# Shaping a minibinder against a Pseudoalteromonas lectin

The target is a lectin from Pseudoalteromonas, possibly a single domain of it: MADFATYGWIKNSTNSTIVITGTHAVHGTWSQQPTPTKIKPGETSQFTQKDPTGAAYGSEGTISMLVVDESATTIGLKFQCGYAQDNYAKSSVDGSGIKVRIKAGSGDDGQSEMLAASWDEGVPGKGHPLYVTWEVLEA

The starting design is a minibinder of 66 residues: SEEFREAESERKERLIAFLREELPNLGVNFIPPIEAGMKTDYTFSELRRLKKVVRAKRRRKEREER

Modelled complex:
């Protein structure tokens, strides 16, 4: 019932391999590191970060990635499923020709809500667990 | 042959050492579990391509900074 995890998917919709170079758990623990870490075109990497028992903070983390092409774009992903704080999911991009879009859902039906959502429609500020997909695509 | 495999392993290790040194210079985390996995999960060719990509971005960044 008190599941403050973030379940995340990173979909590579580019023509290049995307390499995950690092992850950081600001709060919580990785029950599943992003797998695969070498994301080929068309593949999706999946992670789970959960709130450790008794912590009562939620999950919060970051993921660092590199697009393996001439652009050498770097991408940061950040997310939080908060116990007392609002949820968020966001991205940053340092490079050209690449964009990242997000869809999310939360709560008991959160995965179904994420799958039905429109891209960049917003990340639910309340509800747990948090379900997020980032899609990386050519701009 | 065993000599070929050892030489290729040493070249692979040098490519990974390059990444360890240079990825942080681009402001990108490169953590030990990911680094350790590269020896087993990447081919030599993939690491060479990754080095080329990283080097090219580093050179562009240096030119922009003068």
């Amino acid at each position: 019932m008190a599941d403050f995890a973030t379940y995340g998917w990173i979909k590579n919709s580019t023509n290049s391999t995307i390499v995950i170079t690092g992850t950081h758990a600001v709060h919580g623990t990785w029950s599943q590191q992003p797998t695969p870490t070498k994301i080929k075109p068309g593949e999706t990497s999946q992670f789970t970060q959960k709130d450790p028992t008794g912590a009562a903070y939620g999950s919060e983390g970051t993921i660092s990635m590199l697009v393996v092409d001439e652009s050498a774009t770097t991408i940061g992903l950040k997310f939080q499923c908060g116990y007392a704080q609002d949820n968020y999911a966001k991205s940053s991009v340092d490079g050209s020709g690449i964009k990242v879009r997000i869809k999310a859902g939360s709560g008991d039906d959160g995965q179904s809500e994420m799958l039905a959502a429109s891209w960049d429609e917003g990340v639910p500020g309340k509800g747990h667990p948090l379900y997020v997909t980032w899609e990386v695509l050519e701009a | 042959s065993e000599e070929f495999r050892e030489a290729e392993s040493e070249r692979k290790e040098r490519l990974i050492a390059f990444l360890r040194e240079e990825l942080p210079n681009l402001g990108v985390n490169f953590i030990p579990p990911i680094e350790a996995g590269m020896k087993t999960d990447y081919t030599f060719s993939e690491l060479r391509r990754l080095k080329k990509v990283v080097r090219a971005k580093r050179r562009r960044k240096e030119r922009e900074e003068r």

The site spans target strand residues V19 to T23, S64, L66 and T74, together with loops carrying K38, V68 to A72, and D94. The binder lays its loop at positions 28 to 31 beside target T21, brings Y42 and E46 to target K38, and runs helix 3 across the target's V68 loop.

Every structure and outcome here is predicted from a modelled interface, not measured. Each design is built from, and compared with, the best so far, called the working design.

## The strand face and helix 3

What does L23→Y do to predicted affinity?

Prediction: It lowers it sharply. Leucine in helix 1 rests against target T21, whereas the tyrosine design cannot be placed reliably. The larger ring may not fit here.

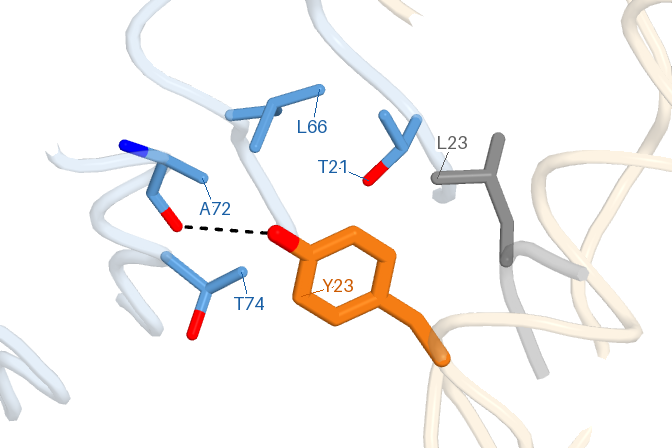
L23→Y near target T21, L66 and T74, with the old side chain gray, the new one orange and target residues blue. Here and below, any dashes link polar atoms that lie close in one sampled model; only those that persist from model to model count as bonds in the text.

Should we prioritize V53→F when choosing binders to make?

Prediction: No, expected binding falls steeply. Valine nestles against target V68, D69 and A72. With phenylalanine no dependable pose emerges, perhaps because its bulk holds helix 3 away.

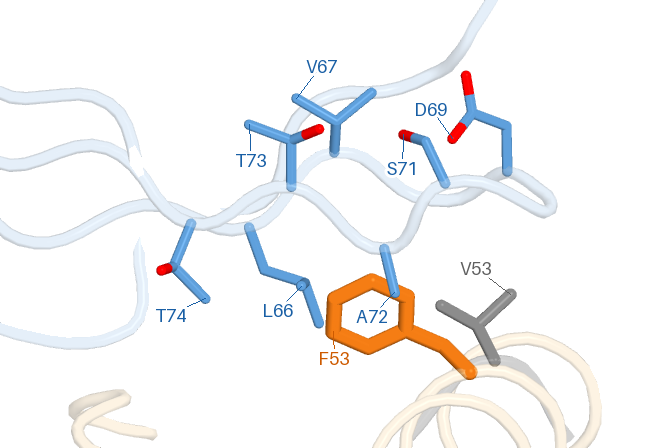
V53→F laid onto the earlier pose, near target L66, D69 and A72.

What would you expect from F30→S with L50→F?

Prediction: Probably much weaker binding. Loop residue F30 contacts target T21, and L50 in helix 3 meets target L66 and V68. Removing one ring and adding another leaves the pose uncertain, and either could be responsible.

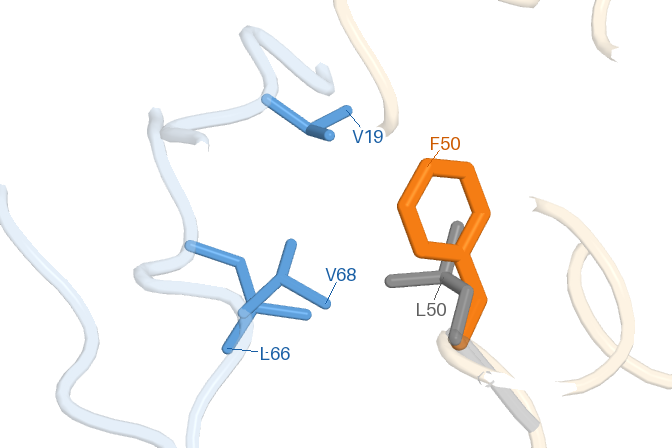
L50→F laid onto the earlier pose, near target V19, L66 and V68.

What do F30→E, M38→F, L50→Y and R60→K do together?

Prediction: They greatly lower modelled affinity. Besides changing F30 and L50, they replace M38, which grazes target V19, and R60, which hydrogen-bonds to the backbone of target E70 and S71. No reliable complex remains to interpret, though a ring at 50 is again a suspect.

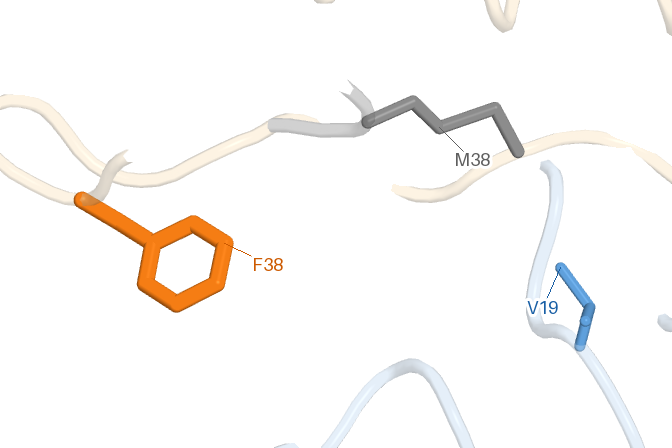
M38→F laid onto the earlier pose, beside target V19.

## The loop beside target T21

Does I31→S deserve priority?

Prediction: Yes, expected binding rises greatly, and this becomes the working design. Serine keeps isoleucine's backbone-to-backbone hydrogen bond with target T21 and its contact with G22, while adding a bond to the target's T23 backbone. Binder N29 now reaches target G22 and T23 too. A small hydroxyl seems to suit this exposed backbone, whose polar groups a hydrocarbon cannot satisfy.

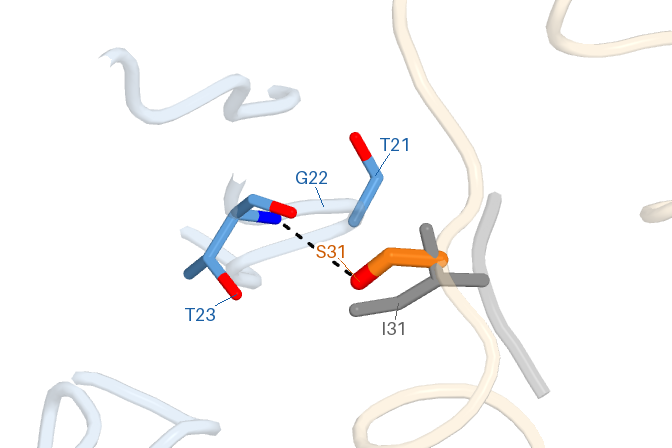
I31→S beside target T21, G22 and T23.

How might L23→M, N29→V, P33→L and R60→Y affect binding?

Prediction: They probably weaken it severely, and the pose becomes uncertain. L23 meets target T21, P33 brushes target Q33, and the N29 and R60 side chains both bond to target backbone. Losing those bonds may matter, but the four substitutions cannot be separated.

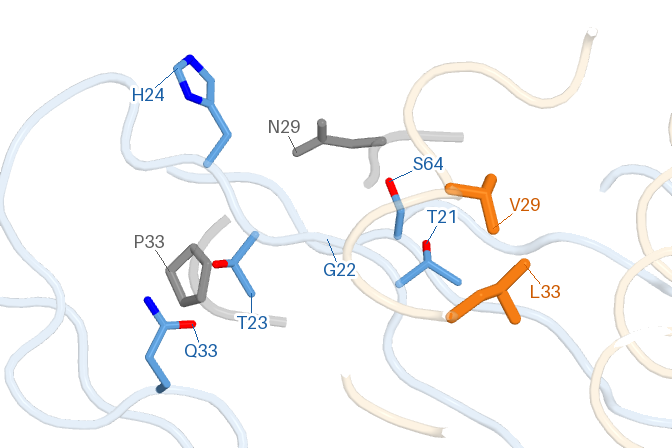
N29→V and P33→L laid onto the earlier pose, near target T21, T23 and Q33.

What happens to affinity with V28→I and N29→P?

Prediction: It rises in the model, and both join the working design. Isoleucine keeps valine's contact with target T74 and also reaches T21. Proline gives up several of asparagine's hydrogen bonds, but retains the backbone bond to target T21 and leans on S64. Fuller packing or a stiffer loop could explain the gain.

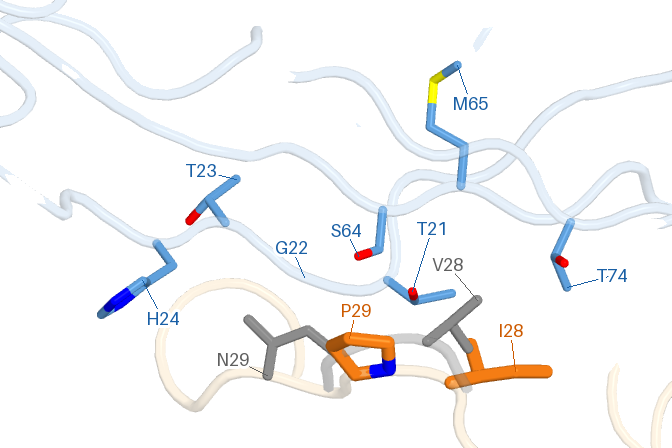
V28→I and N29→P near target T21, S64 and T74.

Is there reason to favor P33→N?

Prediction: Not particularly; expected binding is about unchanged, so proline stays. At the start of helix 2, asparagine turns a glancing contact with target Q33 into a hydrogen bond, which may only repay the bonds it gives up with water.

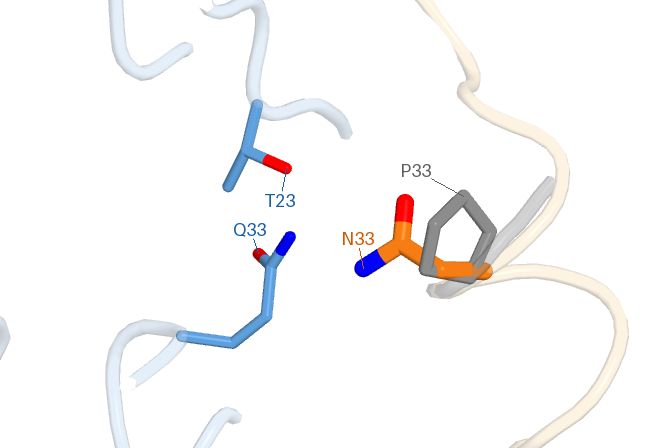
P33→N near target T23 and Q33.

## Helix 3 and the neighboring contacts

What would you expect of P29→K, S31→N, V53→D and K57→M?

Prediction: Probably far weaker binding, with no trustworthy pose. P29 and S31 hold the target's T21 strand, V53 meets target V68 and A72, and K57 bonds to the backbone of target A72. Disturbing the loop or burying aspartate's charge could each be costly.

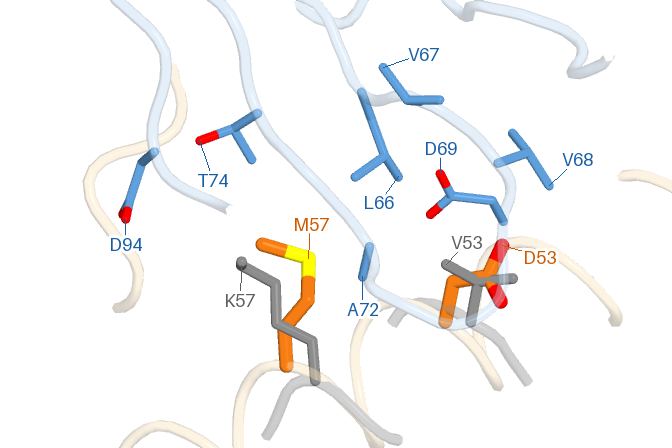
V53→D and K57→M near target V68, A72 and T74.

What do I34→V, F44→V, V53→T and K57→L do to affinity?

Prediction: They raise computed affinity, and all four enter the working design. V34 keeps target I20 and T21 but loses T37, while position 44 makes no steady contact either way. T53, similar in size to valine, adds target L66. L57 trades a hydrogen bond to target A72 for packing against T74, and binder R60 gains bonds to the backbone of target A72 and D94. Helix 3 may sit better, although the credit belongs to the group.

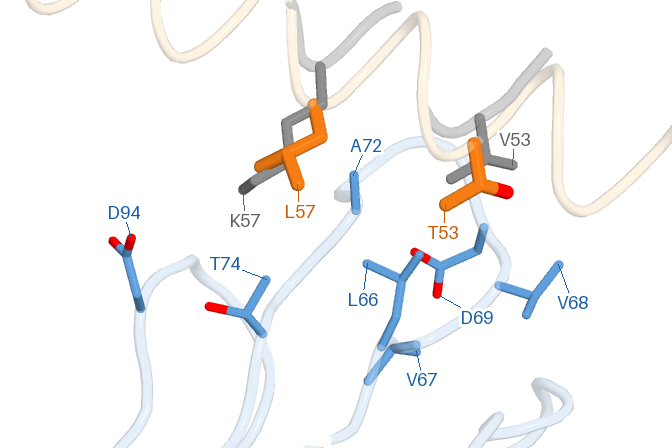
V53→T and K57→L near target L66, A72, T74 and D94.

Should E2→D, P29→M, R55→K and R60→I move up the queue?

Prediction: There is no particular reason; modelled binding holds level, and none is kept. Positions 2 and 55 make no steady target contact. Methionine extends proline's packing from target S64 to G22, T23 and H24, while isoleucine loses arginine's hydrogen bonds and its salt bridge with target D94. Gain and loss may cancel, or both may be small.

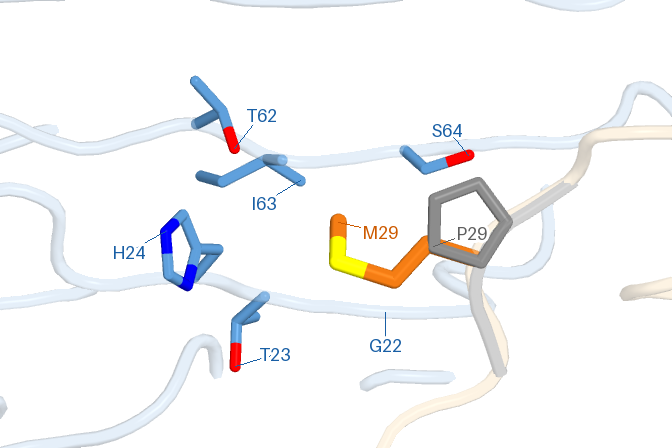
P29→M near target G22, T23, H24 and S64.

How would binding respond to P33→M with Y42→R?

Prediction: It would probably weaken greatly. P33 now rests on target Q33, and the loop residue Y42 covers target V19 and K38. The new design has no dependable placement. Arginine might be repelled by that lysine, but methionine could also contribute.

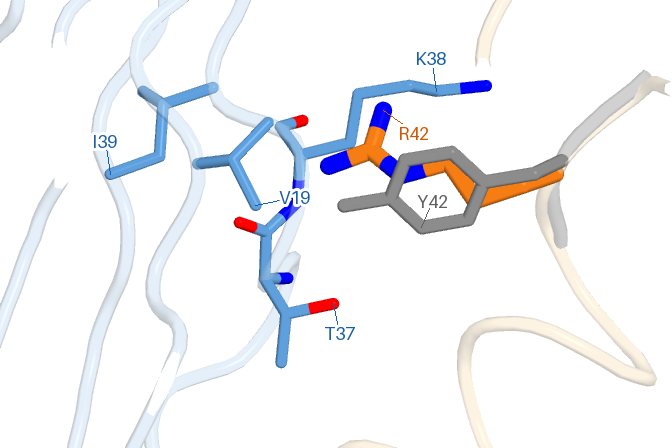
Y42→R laid onto the earlier pose, near target V19 and K38.

What do L23→M and S31→N do to affinity?

Prediction: They lower it steeply in the model. Methionine preserves leucine's contact with target T21. Asparagine still reaches target G22 and T23, but serine's backbone pairing with target T21 disappears. That loss is a plausible cause, although neither substitution is tested alone.

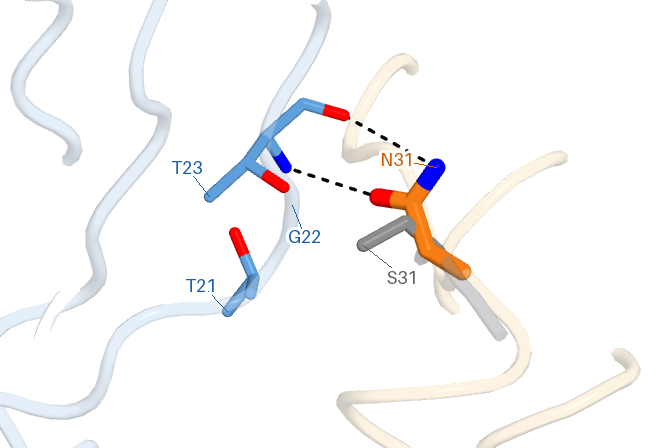
S31→N beside target T21, G22 and T23.

Would you prioritize A56→R with E65→A?

Prediction: There is little reason to; expected binding stays similar, and neither is retained. Alanine 56 only skims target E70, whereas arginine forms a salt bridge with it, perhaps too exposed to water to add much. Position 65 has no steady contact before or after.

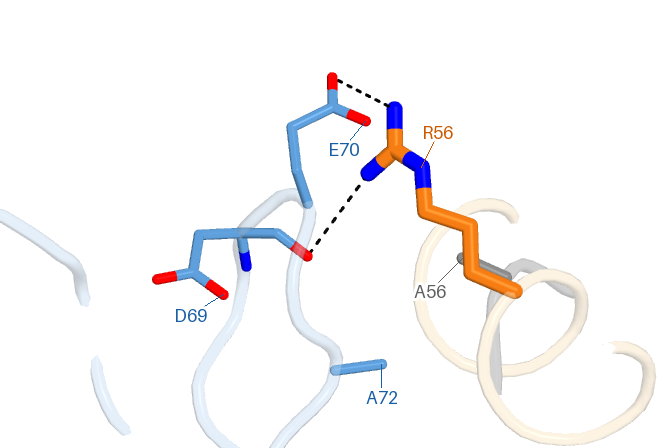
A56→R near target D69, E70 and A72.

## Around target V19, T21 and D94

What might P29→I, V34→I, R49→K and L50→R do?

Prediction: They probably weaken binding drastically, leaving no reliable pose. P29 and V34 contact target T21, R49 grazes target V68, and L50 lies against target V19. Earlier working designs accommodate I34, so a charge at the nonpolar position 50 is a likelier, though unproven, cause.

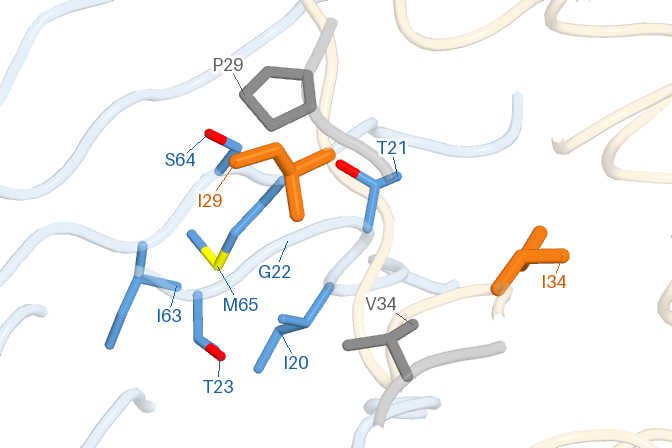
P29→I and V34→I laid onto the earlier pose, near target I20, T21 and S64.

How does affinity change with I28→M and R60→K?

Prediction: It is computed to stay about the same, so neither is adopted. Methionine keeps target T21 and T74 and adds S64. Of arginine's bonds, lysine retains only that to the backbone of target D94, and binder K61 also loses its salt bridge there. These polar contacts may be dispensable, or the added packing may compensate.

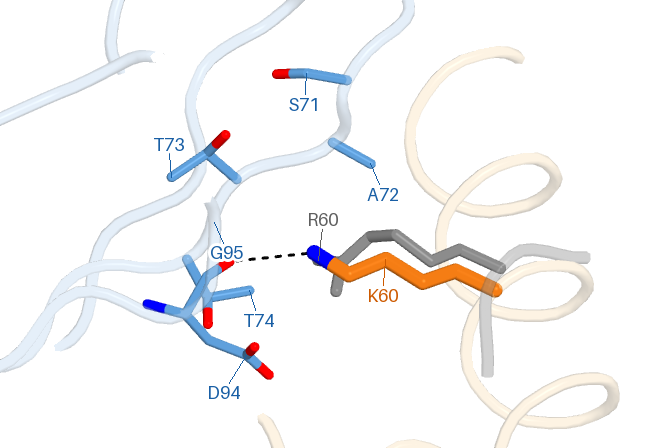
R60→K near target S71, A72 and D94.

Is Y42→V worth prioritizing?

Prediction: No, modelled binding drops sharply. Valine loses tyrosine's contact with target V19 and scarcely reaches K38, and binder L50 also parts from target V19. This lone substitution suggests that the patch needs the reach of a broad side chain, beyond mere hydrophobicity.

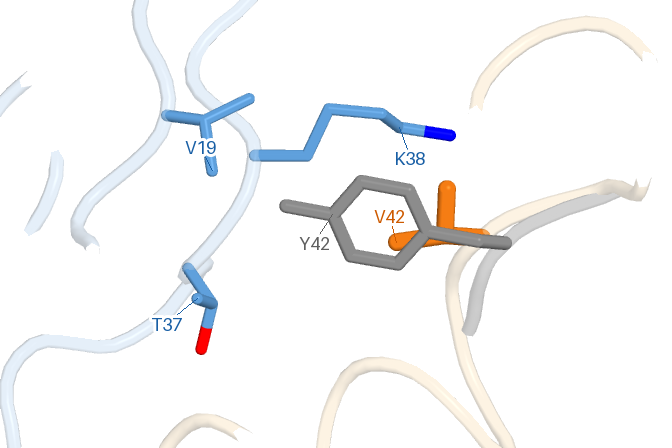
Y42→V near target V19, T37 and K38.

What would you expect from V34→S with L57→E?

Prediction: Probably much weaker binding. Serine exchanges valine's packing against target I20 for hydrogen bonds to that strand's backbone. Glutamate abandons leucine's contacts with target A72 and T74 and brings negative charge near target D94, while binder R60 loses its bonds to target backbone. Repulsion and lost packing may both contribute.

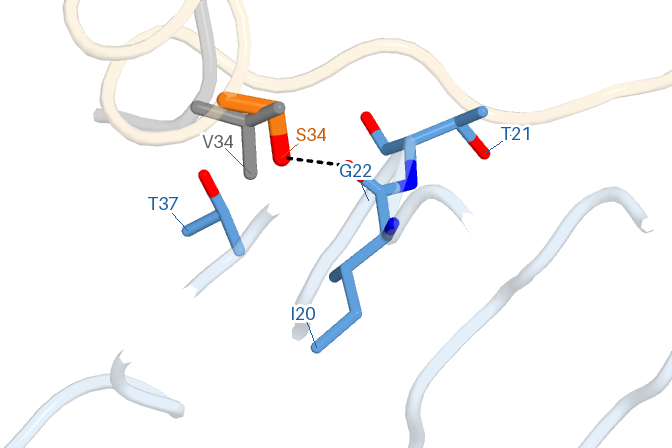
V34→S near target I20, T21 and T37.

What does L50→V do to affinity?

Prediction: It leaves modelled affinity about unchanged, and leucine stays. Leucine presses against target V19, whereas valine only brushes target V19, L66 and V68. Close packing here seems optional.

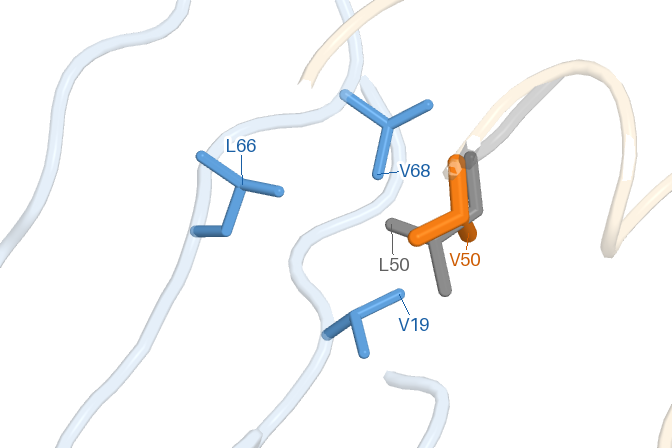
L50→V near target V19, L66 and V68.

## The whole interface

The best design carries V28→I, N29→P, I31→S, I34→V, F44→V, V53→T and K57→L. Its interface is confidently modelled, and it is predicted to bind far better than the start.

Its sequence is: SEEFREAESERKERLIAFLREELPNLGIPFSPPVEAGMKTDYTVSELRRLKKTVRALRRRKEREER

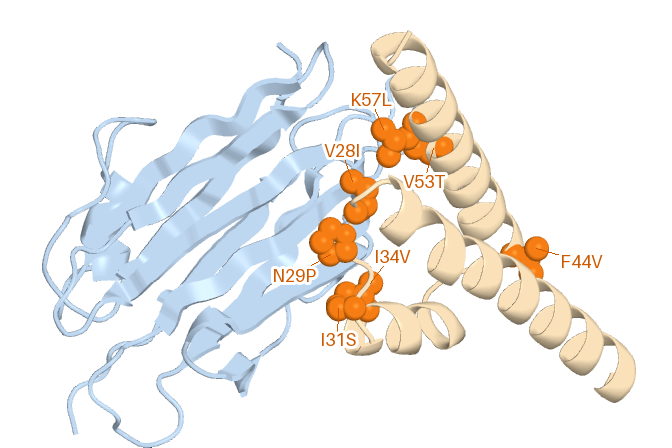
The final complex, with the target pale blue, the binder pale orange and side chains that differ from the start as orange spheres.

So what does this target want? The predictions favor a binder loop that pairs its backbone with target T21, with a small hydrogen-bonding serine at 31, the clearest single gain. Around it they favor nonpolar packing from binder L23, I28, P29 and V34, and the broad ring of Y42 over target V19 and K38. On helix 3 they favor compact T53 and nonpolar L57, supported only as part of a group, while R60's polar contacts appear more negotiable.

The predictions argue against aromatic bulk at binder positions 23 and 53, and against shrinking 42 to valine. Less certainly, because other substitutions accompany them, they disfavor asparagine at 31, arginine at 42, rings or arginine at 50, and acids at 53 or 57. Extra polar contacts from 33 or 56 bring no evident predicted benefit.